Side-chain swaps in an antibody against a methyltransferase DNA-binding domain

The target is a methylated-DNA-[protein]-cysteine S-methyltransferase DNA binding domain-containing protein from the Terrabacteria group.

Target sequence: MADKGFFGRVYDVVRQVPRGRVATYGQVAAMTGEPRRARYVGFAMHQSPGMAGGVPCHRIVFADGRLAPGFAFGGPDAQRDLLEGEGVGFLPDGRVDLAHFRWEA

Starting antibody Fv, with the heavy chain (HC) and light chain (LC) each numbered sequentially: VH: EVQLVQSGAEVKKPGSSVKVSCKASGYDITEDPLHWVRQAPGQGLEWIGEILPGVDHTKYNQKFKDRATLTVDKSTSTAYMELSSLRSEDTAVYYCARLEFTFFIPALAVWGQGTLVTVSS VL: DIQMTQSPSSVSASVGDRVTITCKASQSIGNYLAWYQQKPGKSPKLLIYKASSLQSGVPSRFSDSGSGTDFTLTISSLQPEDFATYFCQQYLGGIITFGGGTKVEIK

Computed backbone of the complex, before any changes:
Amino acid sequence: MADKGFFGRVYDVVRQVPRGRVATYGQVAAMTGEPRRARYVGFAMHQSPGMAGGVPCHRIVFADGRLAPGFAFGGPDAQRDLLEGEGVGFLPDGRVDLAHFRWEA
Amino acid sequence: EVQLVQSGAEVKKPGSSVKVSCKASGYDITEDPLHWVRQAPGQGLEWIGEILPGVDHTKYNQKFKDRATLTVDKSTSTAYMELSSLRSEDTAVYYCARLEFTFFIPALAVWGQGTLVTVSS
Amino acid sequence: DIQMTQSPSSVSASVGDRVTITCKASQSIGNYLAWYQQKPGKSPKLLIYKASSLQSGVPSRFSDSGSGTDFTLTISSLQPEDFATYFCQQYLGGIITFGGGTKVEIK
Repeated sequence: MADKGFFGRVYDVVRQVPRGRVATYGQVAAMTGEPRRARYVGFAMHQSPGMAGGVPCHRIVFADGRLAPGFAFGGPDAQRDLLEGEGVGFLPDGRVDLAHFRWEA
Repeated sequence: EVQLVQSGAEVKKPGSSVKVSCKASGYDITEDPLHWVRQAPGQGLEWIGEILPGVDHTKYNQKFKDRATLTVDKSTSTAYMELSSLRSEDTAVYYCARLEFTFFIPALAVWGQGTLVTVSS
Repeated sequence: DIQMTQSPSSVSASVGDRVTITCKASQSIGNYLAWYQQKPGKSPKLLIYKASSLQSGVPSRFSDSGSGTDFTLTISSLQPEDFATYFCQQYLGGIITFGGGTKVEIK
């Protein structure tokens, strides 16, 4: 198997997150074999090839269900719109309802 | 206190290589990405590349991808930038800088003091 | 690659003046732009990130505005210590691009 590097492994994991589900940065980091590198997962998402490369970065959220404030998604409003369009539910405070929508790989 | 301390000035001949060091202190060098930026005399800033110490990631400005090599020695908390096939237009101050990546907002918050590399025949 | 066109290249102003520096991106970069100050012989210093957030310790006379492609840095009341060169910086797709710089000179 060709070595695709850490970013490639991150994108492979994120591609597995199904429509209508979310994963956390820490969950993605653990699945790449780098459980302590959730910050680097965030950095990889910022450089993602995006939907054009089949990487659904909008499905990745913080451990408490907060959305990403970064411009890669057009901000949290854009990320929320994409997730709601997939049927993802939110708590009253704007966080994703992780109890019902977190991806169980 | 977070600091990046770079190696001293160098004078090089065209065609040779230079390896500039950047020693990190006050934090674990594997916490954040490091970037290298240069500035020719009287000119603006030019990005060379980035390295994520602790994982297998480097990225280079296309202008430098065939000549620049970024590495980190985690045991000494020291990053290195090597530039080969030097030309006179490579004369510049070379900086290392730590990327602060809070909430997907990348900015170069901590800079080394700079290393002057002079390339002359 | 995204080009950052910064203007003016230099400006002469008096203490107390309002100074405005602009950067234009060749394509939308959202509202995530950083501004740096560099004094002669020194490393650049981060002033503003996220196109609106002041770095700790930066005087409130520094502000920025804009989104998408057009951004400005404003110094509301120029002080003697503000004599420096200012750079904008974008970071889209893992590629850093700097503006060409604006040298602010005190009359």

Every structure and binding effect described here is a computational prediction, not a measurement.

Design 1. What does HC P33A/F101L/F104Y do to the starting antibody?

Result: Affinity is expected to stay about the same, so the start remains the incumbent. HC Y104 adds a hydrogen bond to target Y25 and reaches F62, while the smaller HC A33 and L101 lose target Y40 and H46, respectively. Gains and losses may cancel.

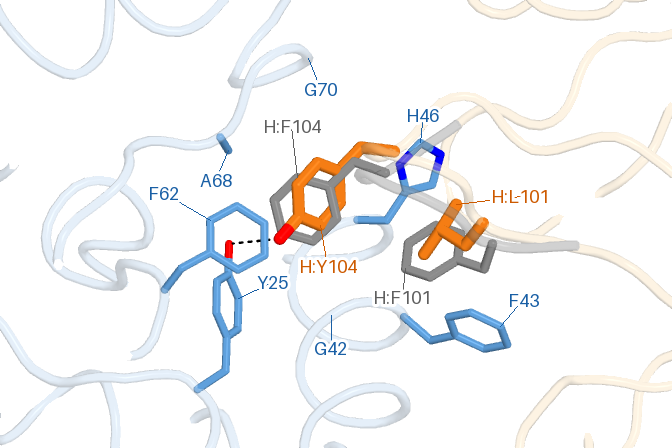
HC F104Y/F101L near target Y25, F43, H46 and F62, with old side chains gray, new ones orange and target residues blue. Dashes in these pictures mark polar contacts in a single prediction; the description keeps to bonds found in a majority of the models.

Design 2. How does HC E31Q/E50M/F104M compare with the start?

Result: It is expected to reduce affinity greatly. HC M50 gives up glutamate's packing on target F43 and hydrogen bond to Q47, and LC Y91 loses its Q47 bond too. HC M104 still touches target Y25 and A68, and HC position 31 stays peripheral. Depriving Q47 of polar partners may be the cost, though no swap is isolated.

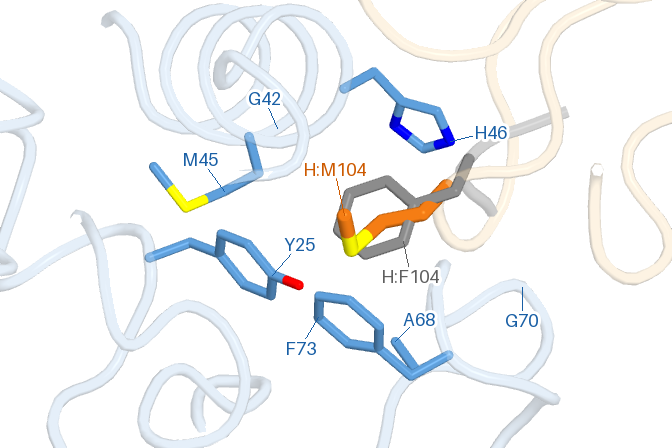
HC F104M beside target Y25, M45, H46 and A68.

Design 3. What follows from HC G54E/F103D with LC G93F?

Result: These swaps are expected to enhance affinity, and the design becomes the incumbent. HC E54 forms a salt bridge with target R37 and rests against Y40, while LC F93 meets target P49 and F73. HC D103 largely lets go of target P69, and the antibody shifts. Side chains where two glycines offered little plausibly outweigh that loss.

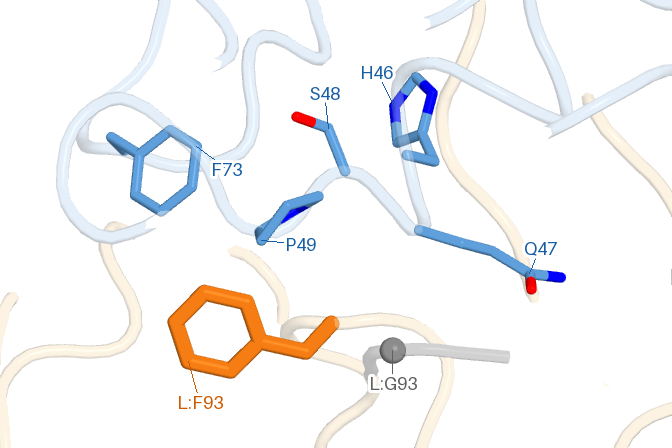
LC G93F with target Q47, P49 and F73.

Design 4. What happens with HC I105A and LC Y32N/F93Y?

Result: Little change in affinity is predicted, and the incumbent stays. HC A105 and LC N32 both retreat from target G70, but the asparagine hydrogen-bonds to target H46 and the A72 backbone. LC Y93 covers the same residues as phenylalanine. This looks like an even exchange.

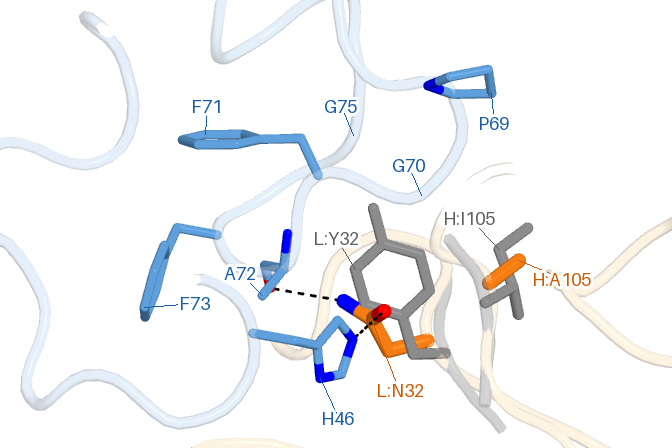
LC Y32N and HC I105A near target H46, G70 and A72.

Design 5. How does HC H57F/P106F with LC Y32N fare?

Result: Affinity is expected to be enhanced, and all three swaps carry forward. HC F57 keeps target F7 and adds F43 and Q47; HC F106 keeps target H46 and also adds F43. LC N32 loses tyrosine's hold on target G70 and A72. Surrounding the nonpolar ring of target F43 with more aromatic surface is a likely source of the gain.

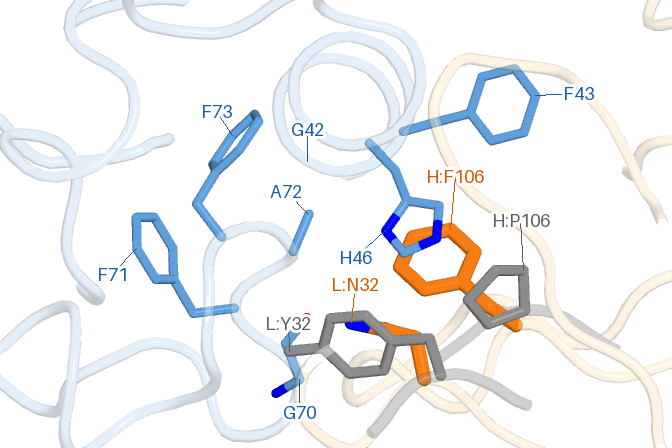
LC Y32N and HC P106F with target F43, H46, G70 and A72.

Design 6. What is the effect of HC F104V/F106T with LC K50L?

Result: Predicted affinity holds about level, leaving the incumbent in place. HC V104 keeps only target P69, losing Y25, F62 and A68, and HC T106 makes no lasting contact. In return, LC L50 reaches target P69, HC I105 meets target F43 and HC E50 regains its bond to target Q47. These neighbors may compensate for the missing rings.

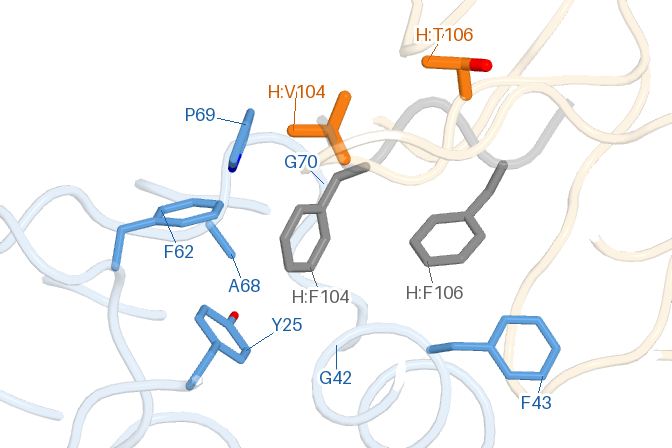
HC F104V/F106T near target Y25, F43, F62 and P69.

Design 7. Where does HC F104M with LC Y91D/I96Y lead?

Result: The combination is expected to enhance affinity and takes over as incumbent. Flexible HC M104 fits against target Y25, G42, F62 and A68, and its backbone bonds to that of G70. LC D91 trades a hydrogen bond to target Q47 for one to H46, a natural partner for a carboxylate, while HC K59 picks up target Q47. LC Y96 only grazes the target. HC F104M also appears in design 2, so its companions or surroundings probably matter.

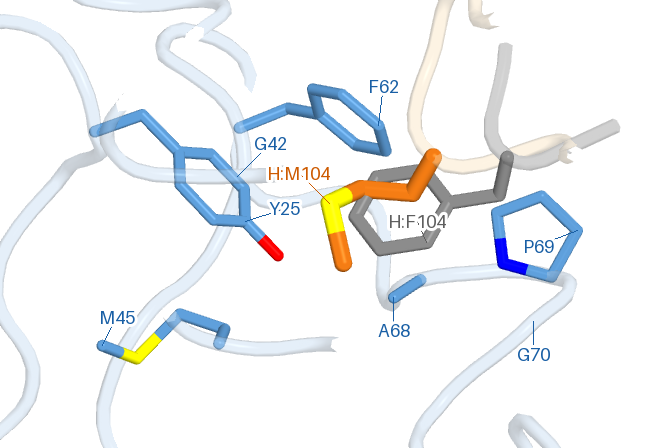
HC F104M among target Y25, G42, F62, A68 and G70.

Design 8. What do HC D32G/F106R and LC D91E do?

Result: A large reduction in affinity is expected. HC G32 loses the salt bridge to target R39, although HC E31 takes it up. HC R106 keeps target H46 but leaves F43, and LC E91, one carbon longer than aspartate, loses its hydrogen bonds to target H46. The bridge from HC E54 to target R37 also breaks, so the damage may be shared among several sites.

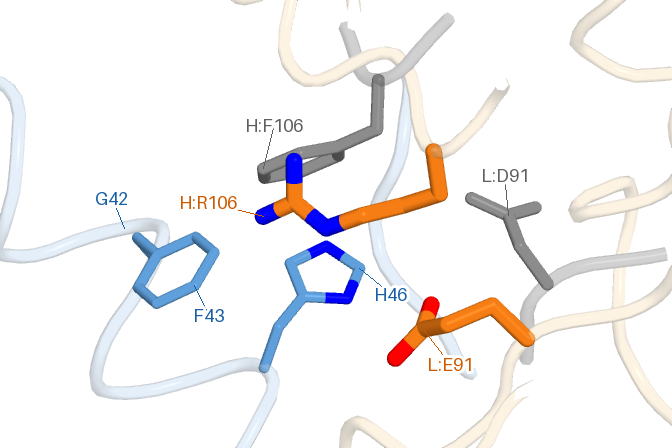
HC F106R and LC D91E beside target G42, F43 and H46.

Design 9. How does LC N31E/F93I/G94S compare?

Result: It is expected to reduce affinity. LC E31 loses the hydrogen bond to the target P69 backbone, and LC I93 comes away from target P49, A72 and F73. LC S94 gains a bond to target Q47, but LC D91 loses its side-chain bond to target H46. Even a new salt bridge from HC D103 to target R66 apparently cannot repay these losses.

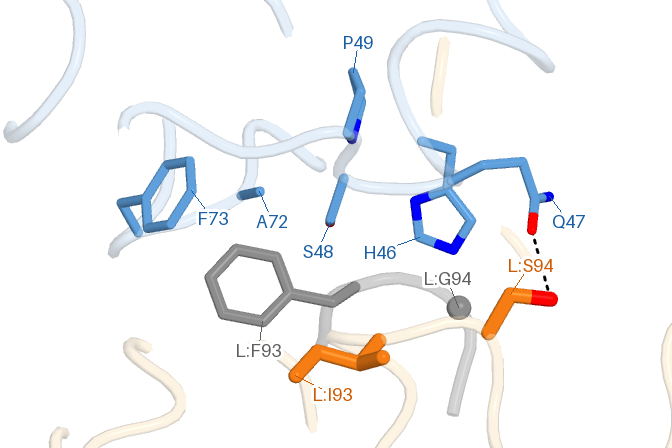
LC F93I/G94S with target H46, Q47, P49 and F73.

Design 10. What comes of HC F57R/M104I with LC D91A?

Result: Predicted affinity is sharply reduced. HC R57 hydrogen-bonds to target Q47 but no longer covers F43. HC I104 loses all of methionine's steady contacts, perhaps because a side chain branched near the backbone fits poorly here. LC A91 has no carboxylate to offer target H46. Any of the three could contribute.

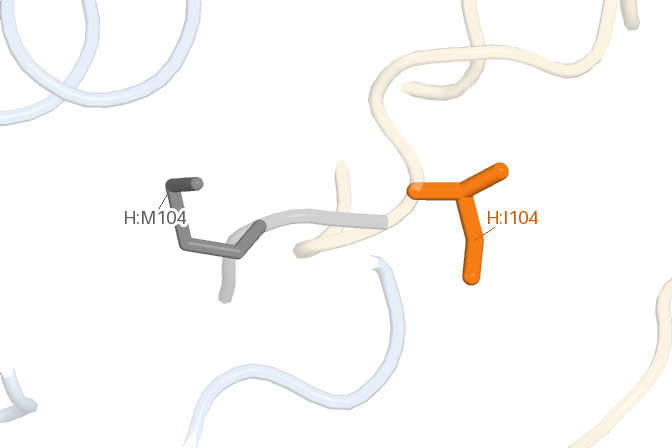
HC M104I, with the old binder superimposed on the new pose.

Design 11. What about HC L52D with LC G94N/Y96F?

Result: These swaps are expected to reduce affinity greatly. The antibody docks differently, with HC D52 forming a salt bridge to target R39 and keeping Y40, but losing leucine's contact with F43. LC N94 now lies on target F7 and F43, whereas glycine sits near H46 and Q47, and LC F96 makes only a glancing contact. The new contacts seem a poor substitute for the old arrangement.

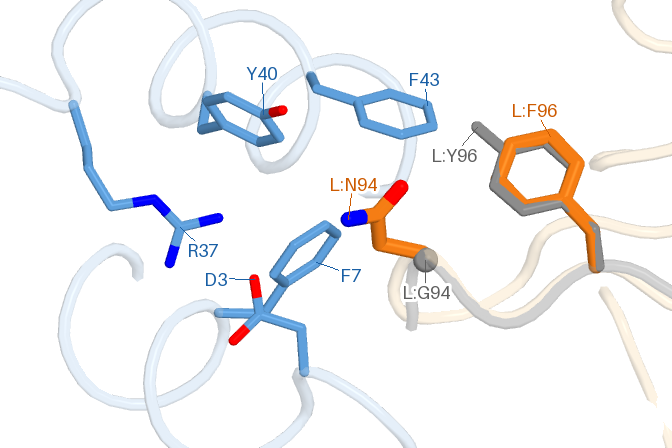
LC G94N/Y96F near target F7, Y40 and F43, with the old binder superimposed on the new pose.

Design 12. How does the incumbent respond to HC D32N/V55L with LC F93N?

Result: No clear change in affinity is expected, and the swaps are not kept. Neutral HC N32 loses the salt bridge to target R39, and LC N93 gives up the packing on target P49, A72 and F73. HC L55 retains valine's contacts and adds target R37. Either leucine compensates or the lost contacts are worth little.

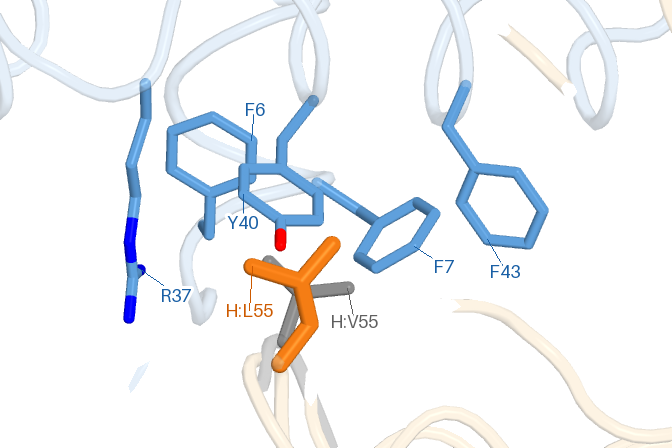
HC V55L against target F6, F7, R37 and Y40.

Design 13. What does LC G30R/N31P/G94L do?

Result: Reduced affinity is expected. LC R30 gains a salt bridge with target D77, and LC L94 touches target Q47. However, LC P31 cannot donate asparagine's hydrogen bond to the target P69 backbone, and LC D91 again loses its side-chain bond to target H46. As in design 9, the existing bonds may matter more than the added contacts.

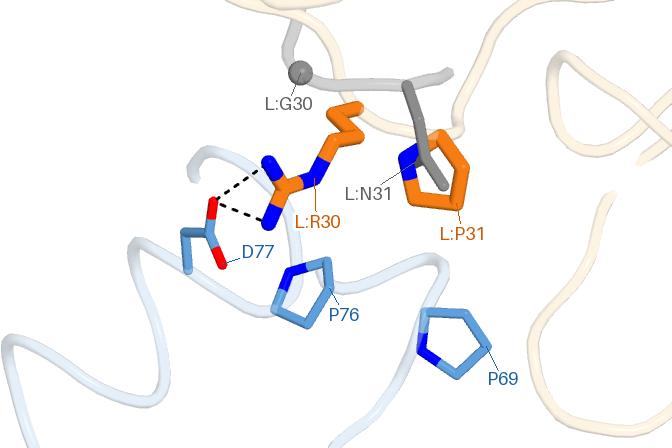
LC G30R/N31P near target P69, P76 and D77, with the old binder superimposed on the new pose.

Design 14. How does HC E31F/D32W with LC G94L fare?

Result: This set is expected to reduce affinity. HC F31 keeps a backbone bond to target Y40 but loses the one to R39, and HC W32 forfeits the salt bridge. LC L94 finds no stable partner, and the side-chain bond from LC D91 to target H46 disappears once more. The repetition suggests that replacing LC G94 disturbs its own loop.

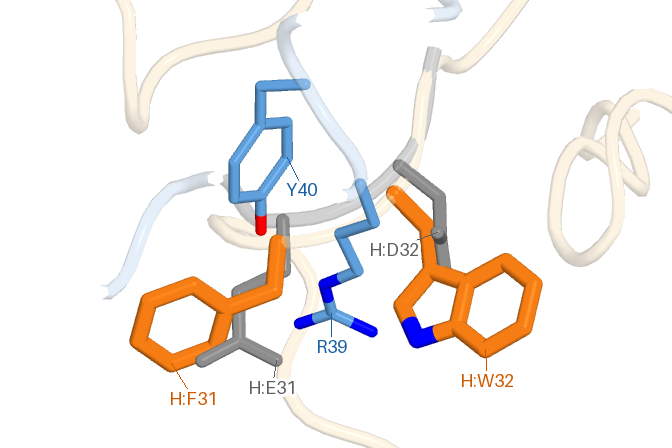
HC E31F/D32W beside target R39 and Y40.

Design 15. What follows from HC L34T with LC I29V/F93N?

Result: Affinity is predicted to be essentially unchanged, so the incumbent stands. HC position 34 and LC position 29 have little or no target contact before or after. LC N93 again surrenders the packing on target P49, A72 and F73. Together with design 12, this suggests that the ring of LC F93 is dispensable here.

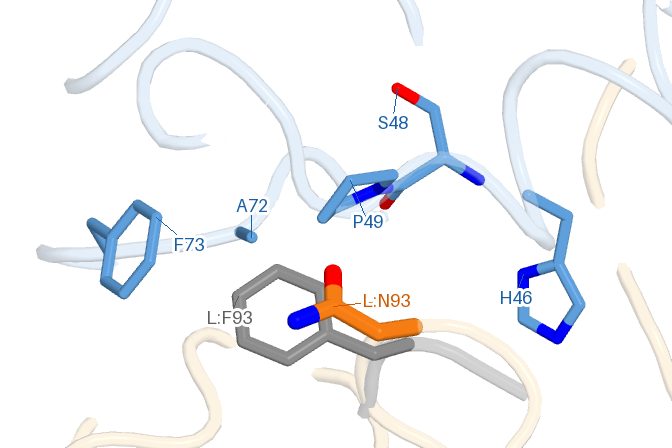
LC F93N with target P49, A72 and F73.

Design 16. What is the effect of HC E50R/F101Y/M104S?

Result: The expected effect is reduced affinity. HC R50 gains a hydrogen bond to target Q47, but HC Y101 loses target Y40 and its backbone bond to R39. Small, polar HC S104 holds target A68 and G70 while leaving Y25, G42 and F62. Lost nonpolar packing may be responsible, along with a broken salt bridge between HC E54 and target R37.

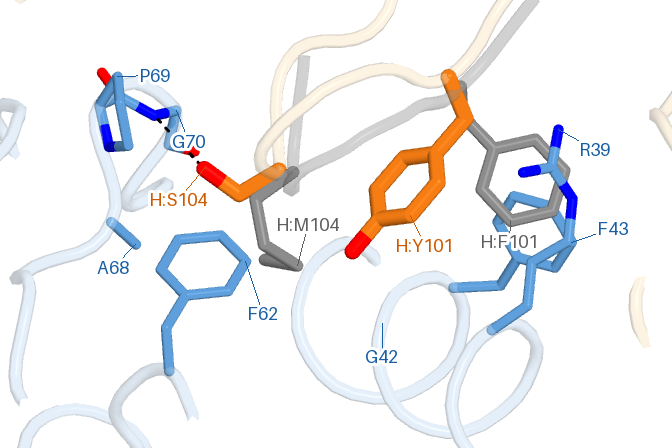
HC M104S/F101Y near target R39, F43, F62, A68 and G70.

Design 17. What happens with HC F101D/F106N and LC G94L?

Result: Affinity is expected to be greatly reduced. HC D101 and N106 lose the packing that the two rings provide across target R39, Y40, F43 and H46. The antibody adopts another orientation, with LC L94 lying on target R39, Y40 and F43. Short polar side chains probably suit this aromatic surface poorly, though the LC swap may share the blame.

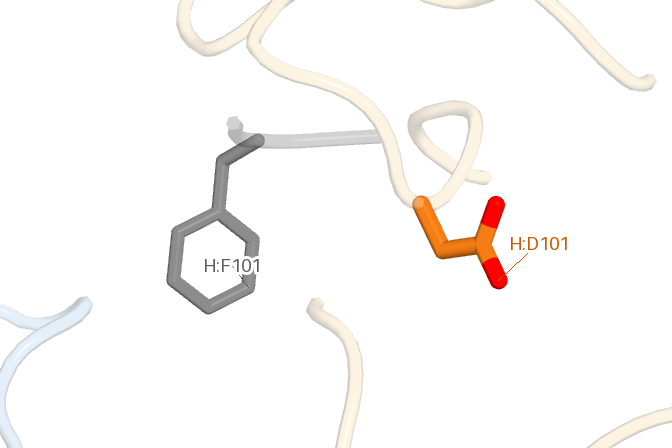
HC F101D, with the old binder superimposed on the new pose.

The best overall is design 7, which is expected to enhance affinity greatly over the start. It carries HC G54E/H57F/F103D/F104M/P106F and LC Y32N/Y91D/G93F/I96Y.

Final sequence: VH: EVQLVQSGAEVKKPGSSVKVSCKASGYDITEDPLHWVRQAPGQGLEWIGEILPEVDFTKYNQKFKDRATLTVDKSTSTAYMELSSLRSEDTAVYYCARLEFTDMIFALAVWGQGTLVTVSS VL: DIQMTQSPSSVSASVGDRVTITCKASQSIGNNLAWYQQKPGKSPKLLIYKASSLQSGVPSRFSDSGSGTDFTLTISSLQPEDFATYFCQQDLFGIYTFGGGTKVEIK

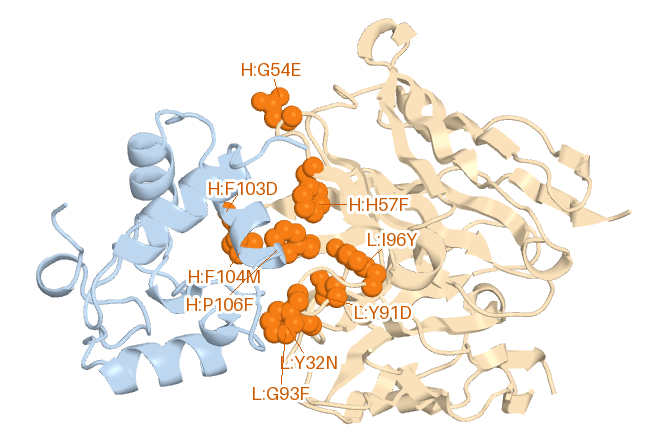
The whole final complex, with the target pale blue, the binder pale orange and side chains that differ from the start as orange spheres.

The predictions favor a binder that covers target F7, Y40 and F43 with nonpolar side chains: aliphatic at HC 52 and 55, and phenylalanine at HC 57, 101 and 106. At HC 104 they favor a long nonpolar residue such as methionine, reaching target Y25, F62 and A68. Smaller residues at HC 104 and 106 are tolerated in one design where neighbors gain contacts. Since swaps always come in groups, these preferences are inferences.

Around that core, the favored polar pairs are HC E54 with target R37, HC K59 with target Q47, LC D91 with target H46 and LC N31 with the target P69 backbone. LC F93 and the charge on HC D32 appear more negotiable.

The predictions argue against putting charges at HC 52, 57, 101 or 106, replacing LC D91 with glutamate or alanine, and giving LC G94 a side chain. They also favor keeping the existing packing and hydrogen bonds over trading them for a new salt bridge.